# Nanobody designs against an HPt domain-containing protein

The target was an HPt domain-containing protein from Bdellovibrio bacteriovorus.

Target sequence: MAAMIVPVESKVKYLRRRDAELESLLGMIVGAELFELGKKVGHQVKGNAATFEFNDLTDLGKRLEAACLAEDGQAVQSAAQELKQKVTALLEQYS

Starting nanobody, numbered sequentially along the chain: QVQLQESGGGLVQAGGSLTLSCAVSGLSISHLAMGWFRQAPGKEREFVAAINSGGSSTYYTDSVKGRFTISRDNAKNTVFLQMNSLKPEDTAVYYCAAGYGWKYIRRGITDVIAYWGQGTQVTVSS

Co-folded model of the target and the binder:
């Protein structure tokens, strides 16, 4: 069975979406809206980063989601910053 | 479910004015960048204007600077485009757009647009 090839355009679109969301998260004050967006982003990265061949983001997605569920603002900041750095590095590979 | 509903389009004479509105339901726009794009017949969809989530920064394509003003009312969950000194080349379908990522949206990069409206026709006669 031939392997599914994810187009570079789809990978870049995925990364741009995550980059935009993470930038917004890192600019928000601690509160319900931060935790809700962070849970959504973390859950999506946990669930679908591997589909785009970004397997090393999965654990960061788990950490971000868990931090948001725990309402731990410092852990959210830390996970979001690390995830943002990796997303930025990946985007650089395609630019 | 999230819906963006444009209104205010129509036929207007060159030199005239129109105000477009985009009412958003199903999601608060308070943390979203908002934009307007337009598509003339036979042309690609192009960026017109964008406004950041707080409303403190705006960006316009060169051809509309000084004539168009984007604004937002987060309490009413609505975005506006005031269009003055309209020209026939402004004729297009105008789309409201919402997404995270102000830096991409102000550059007209549609990859980060999460929600689009259905469009409203603006026709400027000479």
């Amino acid at each position: 069975m031939a392997a599914m090839i994810v187009p570079v355009e789809s990978k870049v679109k995925y990364l741009r979406r995550r980059d935009a969301e993470l930038e917004s998260l890192l600019g928000m004050i601690v509160g319900a809206e931060l935790f809700e967006l962070g849970k959504k982003v973390g859950h999506q990265v946990k669930g679908n980063a591997a589909t785009f061949e970004f397997n090393d983001l999965t654990d960061l997605g788990k950490r971000l989601e868990a931090a948001c569920l725990a309402e731990d603002g410092q852990a959210v900041q830390s996970a979001a910053q690390e995830l943002k750095q990796k997303v930025t590095a990946l985007l650089e590979q395609y630019s | 479910q999230v819906q963006l509903q444009e209104s205010g389009g129509g036929l207007v004479q060159a030199g005239g004015s129109l105000t477009l509105s985009c009412a958003v339901s199903g999601l608060s726009i308070s943390h979203l960048a908002m934009g307007w794009f337009r598509q003339a017949p036979g042309k690609e969809r192009e960026f017109v204007a964008a406004i950041n989530s707080g409303g403190s920064s705006t960006y316009y394509t060169d051809s509309v600077k000084g004539r168009f003003t984007i604004s937002r009312d987060n309490a009413k969950n609505t975005v506006f485009l005031q269009m003055n000194s309209l020209k026939p080349e402004d004729t297009a379908v105008y789309y409201c757009a919402a997404g995270y990522g102000w830096k991409y949206i102000r550059r007209g990069i549609t990859d980060v647009i999460a929600y689009w409206g259905q469009g409203t026709q603006v026709t400027v006669s000479s």

All structures and effects described here were computed, and none was measured by experiment.

## 1. Positions 100, 103 and 104

Changing the starting nanobody's tyrosine 100 to leucine, lysine 103 to asparagine and tyrosine 104 to methionine greatly reduced predicted binding. In the parent's CDR3 loop, Tyr100 lay against target Ala20, Glu21, Ser24 and Leu37, and Lys103 formed salt bridges with target Asp19 and Glu23. Tyr104 rested on target Arg16, Asp19 and Ala20, hydrogen-bonding to Asp19. The design could not be placed reliably, plausibly because both rings and the charge were gone.

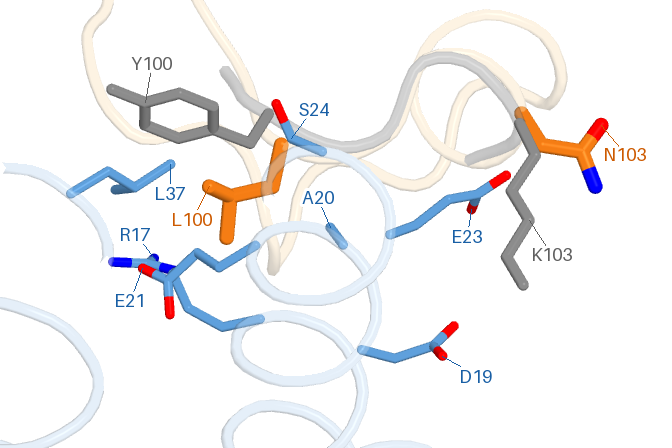
Tyrosine 100 to leucine and lysine 103 to asparagine, overlaid on the parent's pose near target Asp19, Ala20 and Glu23, with old side chains gray, new ones orange and target residues blue. The close-ups each come from a single predicted structure, whose polar contacts are dashed; the discussion ignores those that don't recur across predictions.

## 2. Positions 31, 100 and 104

With histidine 31 to glutamate, tyrosine 100 to phenylalanine and tyrosine 104 to aspartate, the modelled interface deteriorated sharply. His31, in CDR1, had touched target Met28 and Glu33 and hydrogen-bonded to the latter. No dependable pose emerged, but the new acids may have been repelled by target Glu33 and Asp19.

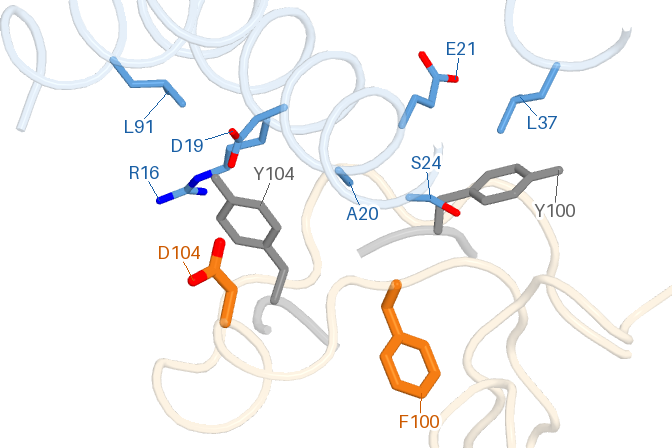
Tyrosine 100 to phenylalanine and tyrosine 104 to aspartate, superimposed on the parent's pose by target Arg16, Asp19 and Leu37.

## 3. Positions 100, 112 and 113

Predicted binding was much reduced by tyrosine 100 to tryptophan, valine 112 to alanine and isoleucine 113 to alanine. In CDR3, Val112 had covered target Arg16 and Ala20, while Ile113 only grazed target Arg17. The pose became uncertain. A bulkier ring may have fitted poorly, and the alanines offered less nonpolar surface.

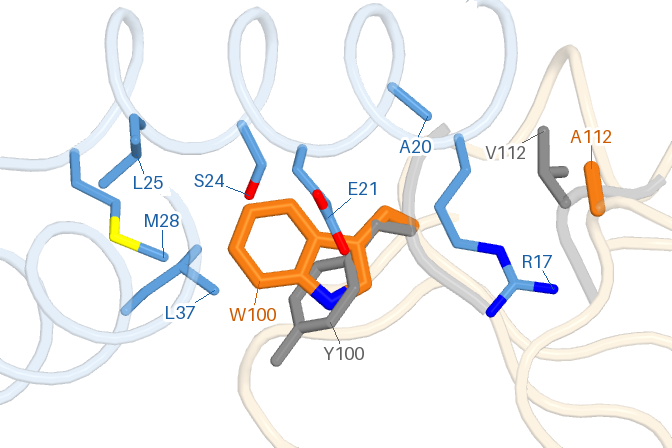
Tyrosine 100 to tryptophan and valine 112 to alanine, laid over the parent's pose near target Arg17, Ala20 and Leu37.

## 4. Positions 31, 103 and 111

This design combined histidine 31 to tryptophan, lysine 103 to valine and aspartate 111 to tyrosine, and its modelled interface deteriorated severely. The parent's Asp111, in CDR3, had contacted target Lys13, formed a salt bridge with Arg16 and made a backbone hydrogen bond to Arg17. Removing the complementary charges at both 103 and 111 could explain why no convincing complex was found.

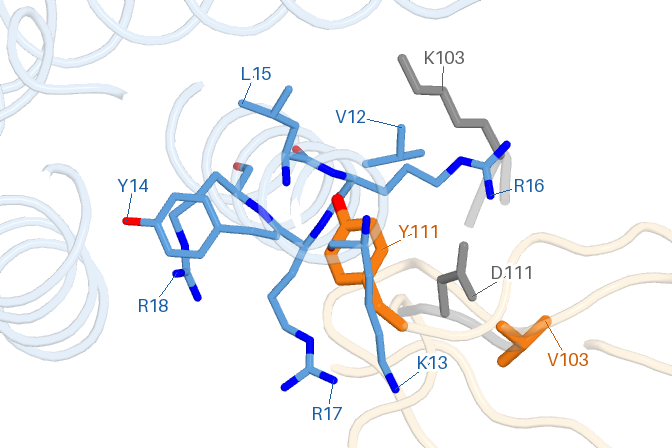
Lysine 103 to valine and aspartate 111 to tyrosine, overlaid on the parent's pose with target Lys13, Arg16 and Arg17.

## 5. Positions 31, 100 and 112

Histidine 31 to lysine, tyrosine 100 to arginine and valine 112 to threonine together reduced predicted binding by a wide margin. The binder's placement was unresolved. Although target Glu33 and Glu21 offered the new positive charges potential partners, the changes also put polar groups where the parent had met target Met28, Leu37 and Ala20, perhaps weakening the packing.

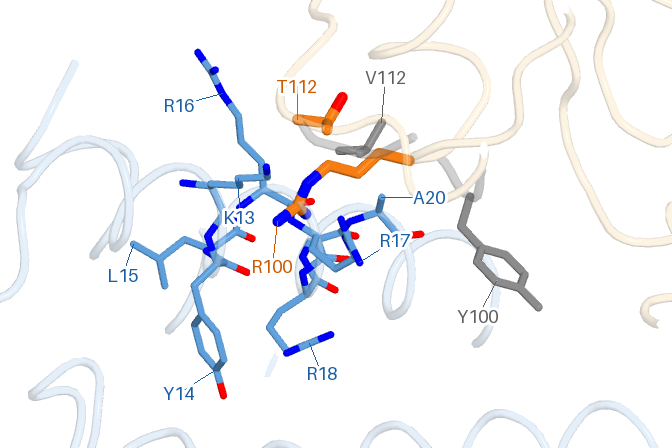
Tyrosine 100 to arginine and valine 112 to threonine, superimposed on the parent's pose near target Arg16, Arg17 and Ala20.

## 6. Positions 30, 100 and 112

After serine 30 to histidine, tyrosine 100 to glycine and valine 112 to methionine, the modelled interface deteriorated greatly. Ser30, in CDR1, had only brushed target Glu33, so it had little contact to lose. Glycine removed the whole Tyr100 side chain and loosened the backbone, a likelier cause of the ill-defined pose.

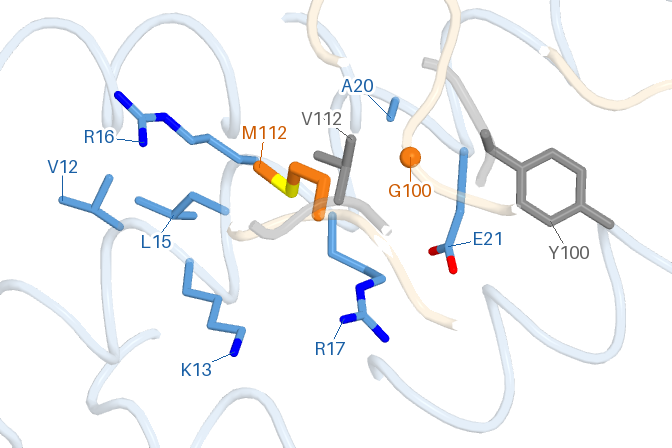
Valine 112 to methionine and tyrosine 100 to glycine, laid over the parent's pose by target Arg16, Ala20 and Glu21.

## 7. Positions 30 and 31

Changing serine 30 to arginine and histidine 31 to asparagine improved predicted binding. The long, positive Arg30 formed a salt bridge with target Glu33, which serine had scarcely reached. Asn31 no longer packed against Glu33 but kept the hydrogen bond to it and the contact with target Met28. The new charge pair may have supplied the gain, though neither change was tested alone. This design became the parent.

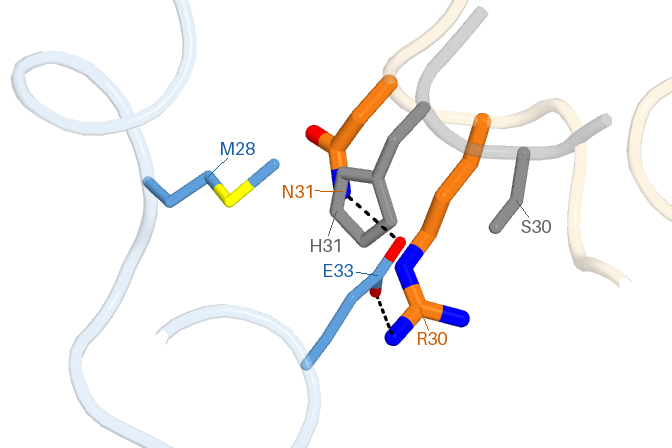
Histidine 31 to asparagine and serine 30 to arginine, beside target Met28 and Glu33.

## 8. Positions 100, 101 and 104

The modelled interface deteriorated sharply with tyrosine 100 to asparagine, glycine 101 to arginine and tyrosine 104 to lysine. The parent's Gly101 had lightly touched target Ala20, so a long side chain there may have been crowded. Both tyrosine rings were also lost, and no trustworthy pose remained to separate these effects.

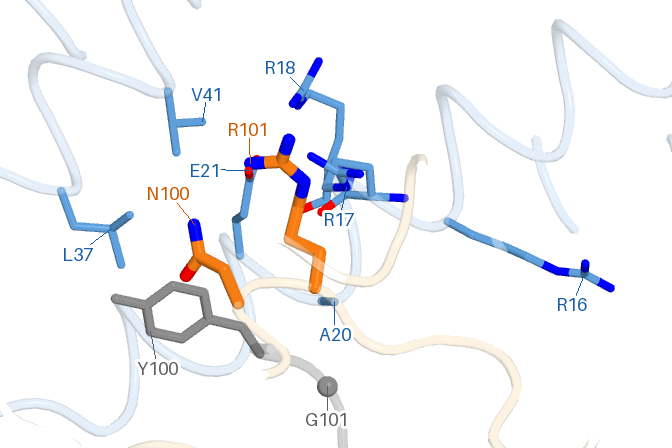
Tyrosine 100 to asparagine and glycine 101 to arginine, overlaid on the parent's pose near target Arg17, Ala20 and Glu21.

## 9. Positions 31, 100 and 101

Asparagine 31 to histidine, tyrosine 100 to lysine and glycine 101 to threonine left predicted binding much reduced, with the pose in doubt. Histidine had already suited position 31 in the starting design, which pointed toward the CDR3 changes. Lysine lacked the flat face of tyrosine, and branched threonine may have restricted the loop beside target Ala20.

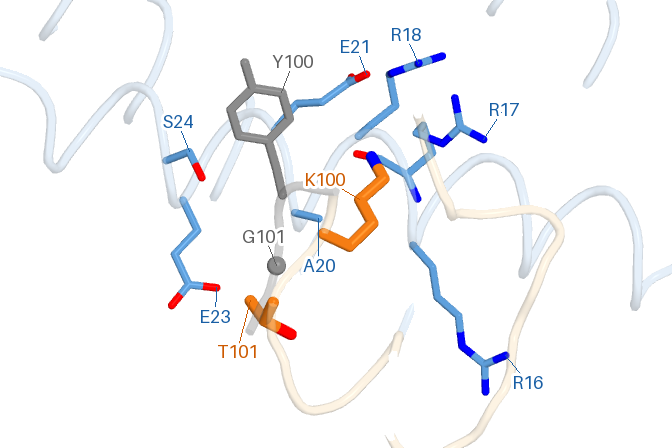
Tyrosine 100 to lysine and glycine 101 to threonine, superimposed on the parent's pose by target Ala20, Glu21 and Ser24.

## 10. Positions 100 and 104

Pairing tyrosine 100 to valine with tyrosine 104 to arginine greatly reduced predicted binding. The model settled on no clear arrangement. Valine was probably too short to span target Ala20 to Leu37, while arginine brought a positive charge to a site bordered by target Arg16 as well as Asp19.

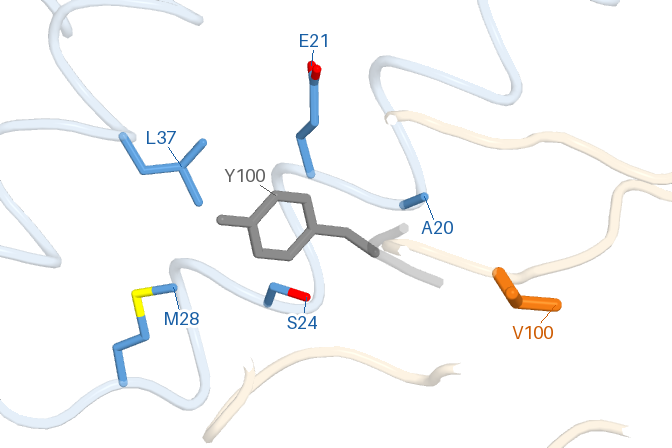
Tyrosine 100 to valine, laid over the parent's pose among target Ala20, Glu21, Ser24 and Leu37.

## 11. Positions 31, 102 and 103

With asparagine 31 to histidine, tryptophan 102 to tyrosine and lysine 103 to arginine, the modelled interface improved. His31 regained its packing against target Glu33 and kept the hydrogen bond. Arg103 paired with target Glu23, whereas this parent's lysine had paired with Asp19 and sat near the like-charged target Lys84. Relief of that repulsion may have helped. Neither residue at 102 touched the target consistently, so contacts did not reveal its role. All three changes were carried forward.

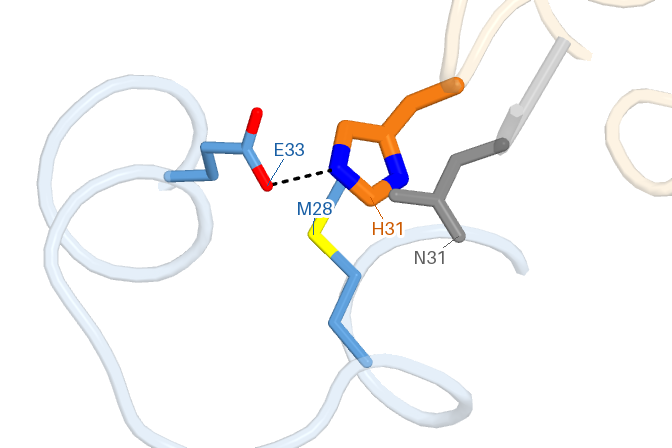
Asparagine 31 to histidine, next to target Met28 and Glu33.

## 12. Positions 99, 100 and 103

Glycine 99 to serine, tyrosine 100 to phenylalanine and arginine 103 to tyrosine made the modelled interface deteriorate severely. Position 99 made no lasting target contact before or after. Phe100 kept the parent's contacts with target Ala20, Glu21 and Leu37 and also met Ser24. Tyr103, however, only skimmed target Glu23, and binder Tyr104 lost its packing against Ala20. The missing salt bridge was a plausible cause, though an altered loop shape could have contributed.

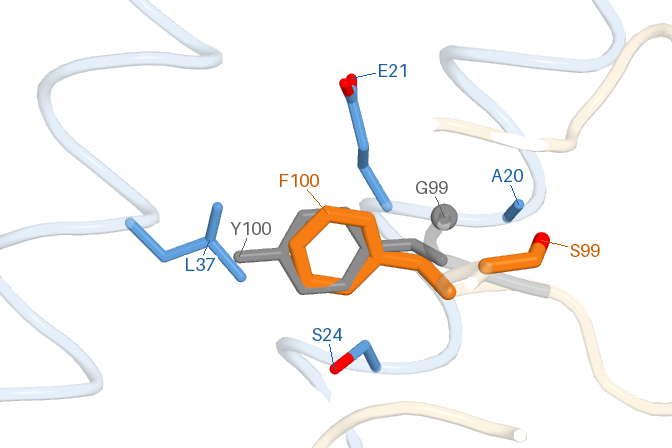
Tyrosine 100 to phenylalanine and glycine 99 to serine, with target Ala20, Glu21, Ser24 and Leu37.

## 13. Positions 104 and 111

Predicted binding was greatly reduced by tyrosine 104 to valine and aspartate 111 to valine. Both original residues had engaged target Arg16, one by packing and the other by charge. Valine could supply neither that salt bridge nor the hydrogen bond to target Asp19, which may explain the lack of a credible pose.

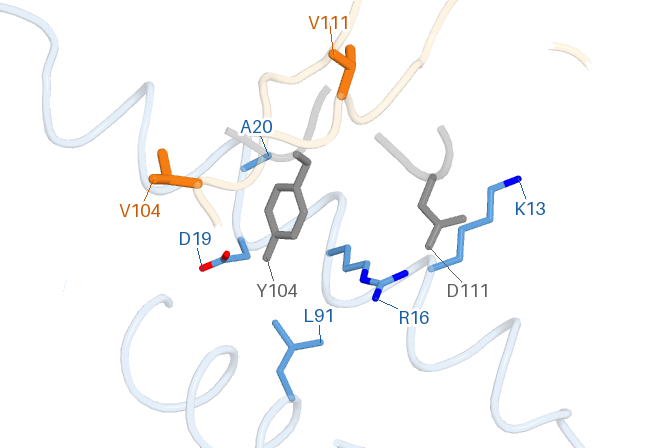
Tyrosine 104 to valine and aspartate 111 to valine, overlaid on the parent's pose near target Lys13, Arg16 and Asp19.

## 14. Positions 104 and 114

Changing tyrosine 104 to threonine and alanine 114 to leucine sharply reduced predicted binding and left the placement uncertain. Threonine kept a hydroxyl but probably lacked the reach to replace tyrosine at target Asp19. Ala114, in CDR3, had made only glancing contact with target Arg17, whose charge leucine could not complement.

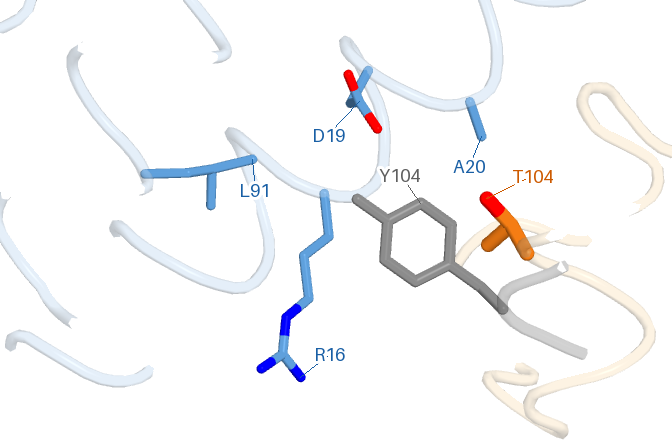
Tyrosine 104 to threonine, near target Arg16, Asp19, Ala20 and Leu91.

## 15. Positions 30 and 104

The modelled interface deteriorated greatly after arginine 30 to tyrosine and tyrosine 104 to histidine, and no reliable pose was obtained. The first change removed the charge that paired with target Glu33. Since the starting design had docked without that pair, the smaller ring at 104 seemed the likelier problem.

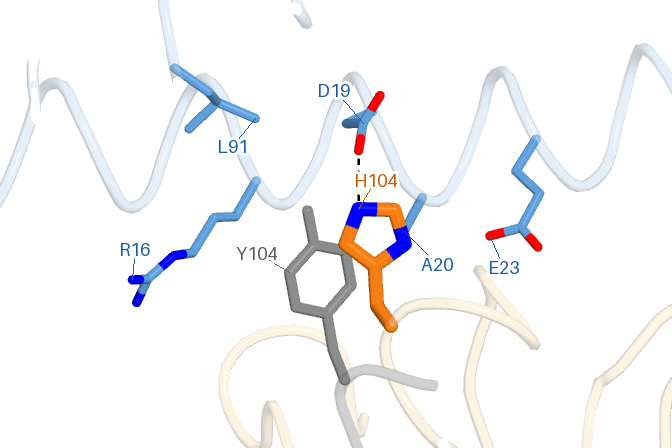
Tyrosine 104 to histidine, beside target Arg16, Asp19, Ala20 and Glu23.

## 16. Positions 31, 104 and 109

Histidine 31 to valine, tyrosine 104 to arginine and isoleucine 109 to leucine reduced predicted binding heavily. Val31 could not offer a side-chain hydrogen bond to target Glu33, and Leu109 reshaped a CDR3 residue that had leaned on target Arg16. As with every other design lacking Tyr104, the pose was unresolved, suggesting that this ring mattered.

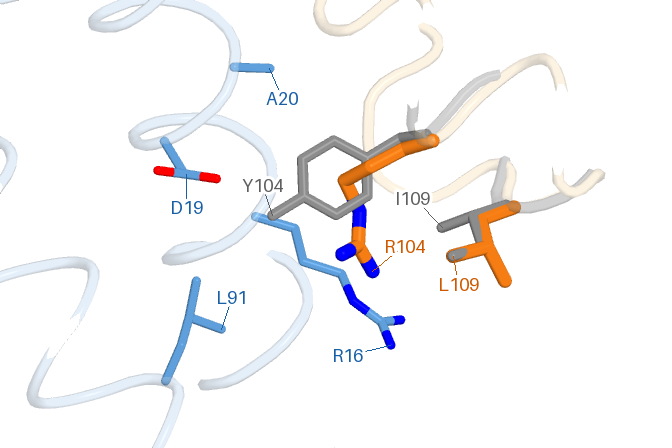
Tyrosine 104 to arginine and isoleucine 109 to leucine, superimposed on the parent's pose by target Arg16, Asp19 and Ala20.

## 17. Positions 30, 103 and 114

Arginine 30 to serine, arginine 103 to lysine and alanine 114 to aspartate improved predicted binding. Asp114 turned a marginal contact with target Arg17 into a salt bridge. Lys103 paired with both target Asp19 and Glu23, though it again approached target Lys84. Ser30 gave up the salt bridge to target Glu33, binder His31 stopped packing against that residue, and binder Ile113 lost a backbone hydrogen bond to Arg17. The CDR3 charge pairs apparently outweighed these losses, and the changes were kept.

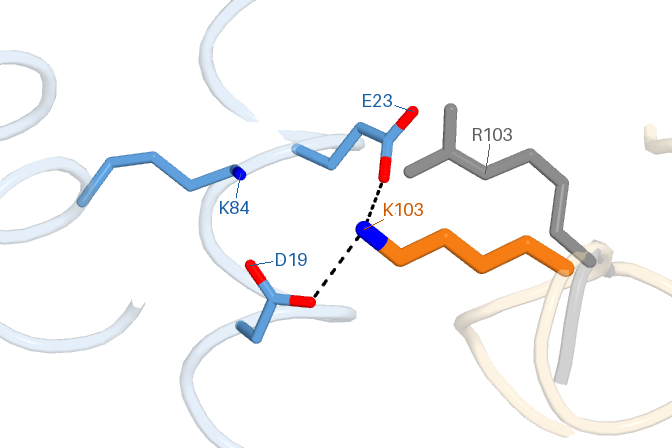
Arginine 103 to lysine, with target Asp19, Glu23 and Lys84.

## The best design and what the predictions favored

Design 17 was the best overall, with a confidently modelled interface and predicted binding greatly improved over the start. After the reversions, it differed only by tryptophan 102 to tyrosine and alanine 114 to aspartate. The salt bridge from Asp114 was the more visible explanation, but neither change was isolated.

Final sequence: QVQLQESGGGLVQAGGSLTLSCAVSGLSISHLAMGWFRQAPGKEREFVAAINSGGSSTYYTDSVKGRFTISRDNAKNTVFLQMNSLKPEDTAVYYCAAGYGYKYIRRGITDVIDYWGQGTQVTVSS

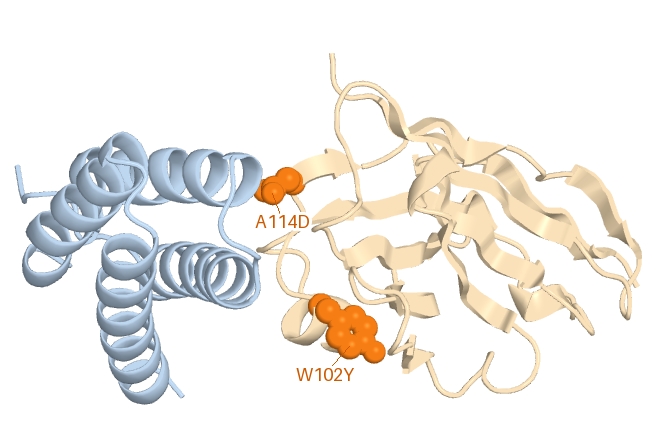
The whole final complex, with the target pale blue, the binder pale orange and side chains that differ from the start as orange spheres.

The predictions favored a CDR3 that matched the charges along the target helix from Lys13 to Ser24. That meant aspartates at binder positions 111 and 114, facing target Arg16 and Arg17, and lysine or arginine at 103, facing target Asp19 and Glu23. Binder Lys103 and Arg107 remained near the like-charged target Lys84 and Arg16, respectively.

For packing, the predictions favored binder Tyr100 against target Ala20, Glu21, Ser24 and Leu37, and binder Tyr104 against target Arg16, Asp19 and Ala20, with its hydrogen bond to Asp19. Nonpolar Ile109 and Val112 of the binder covered target Arg16. In CDR1, histidine or asparagine at 31 served to touch target Met28 and hydrogen-bond to Glu33, while a positive charge at 30 was dispensable.

The changes to avoid were replacing Tyr100 or Tyr104, removing the charge at 103 or 111 and, less certainly, replacing Gly101 or Val112. Every such design had much reduced predicted binding, although each carried other changes, so no single substitution could be held responsible.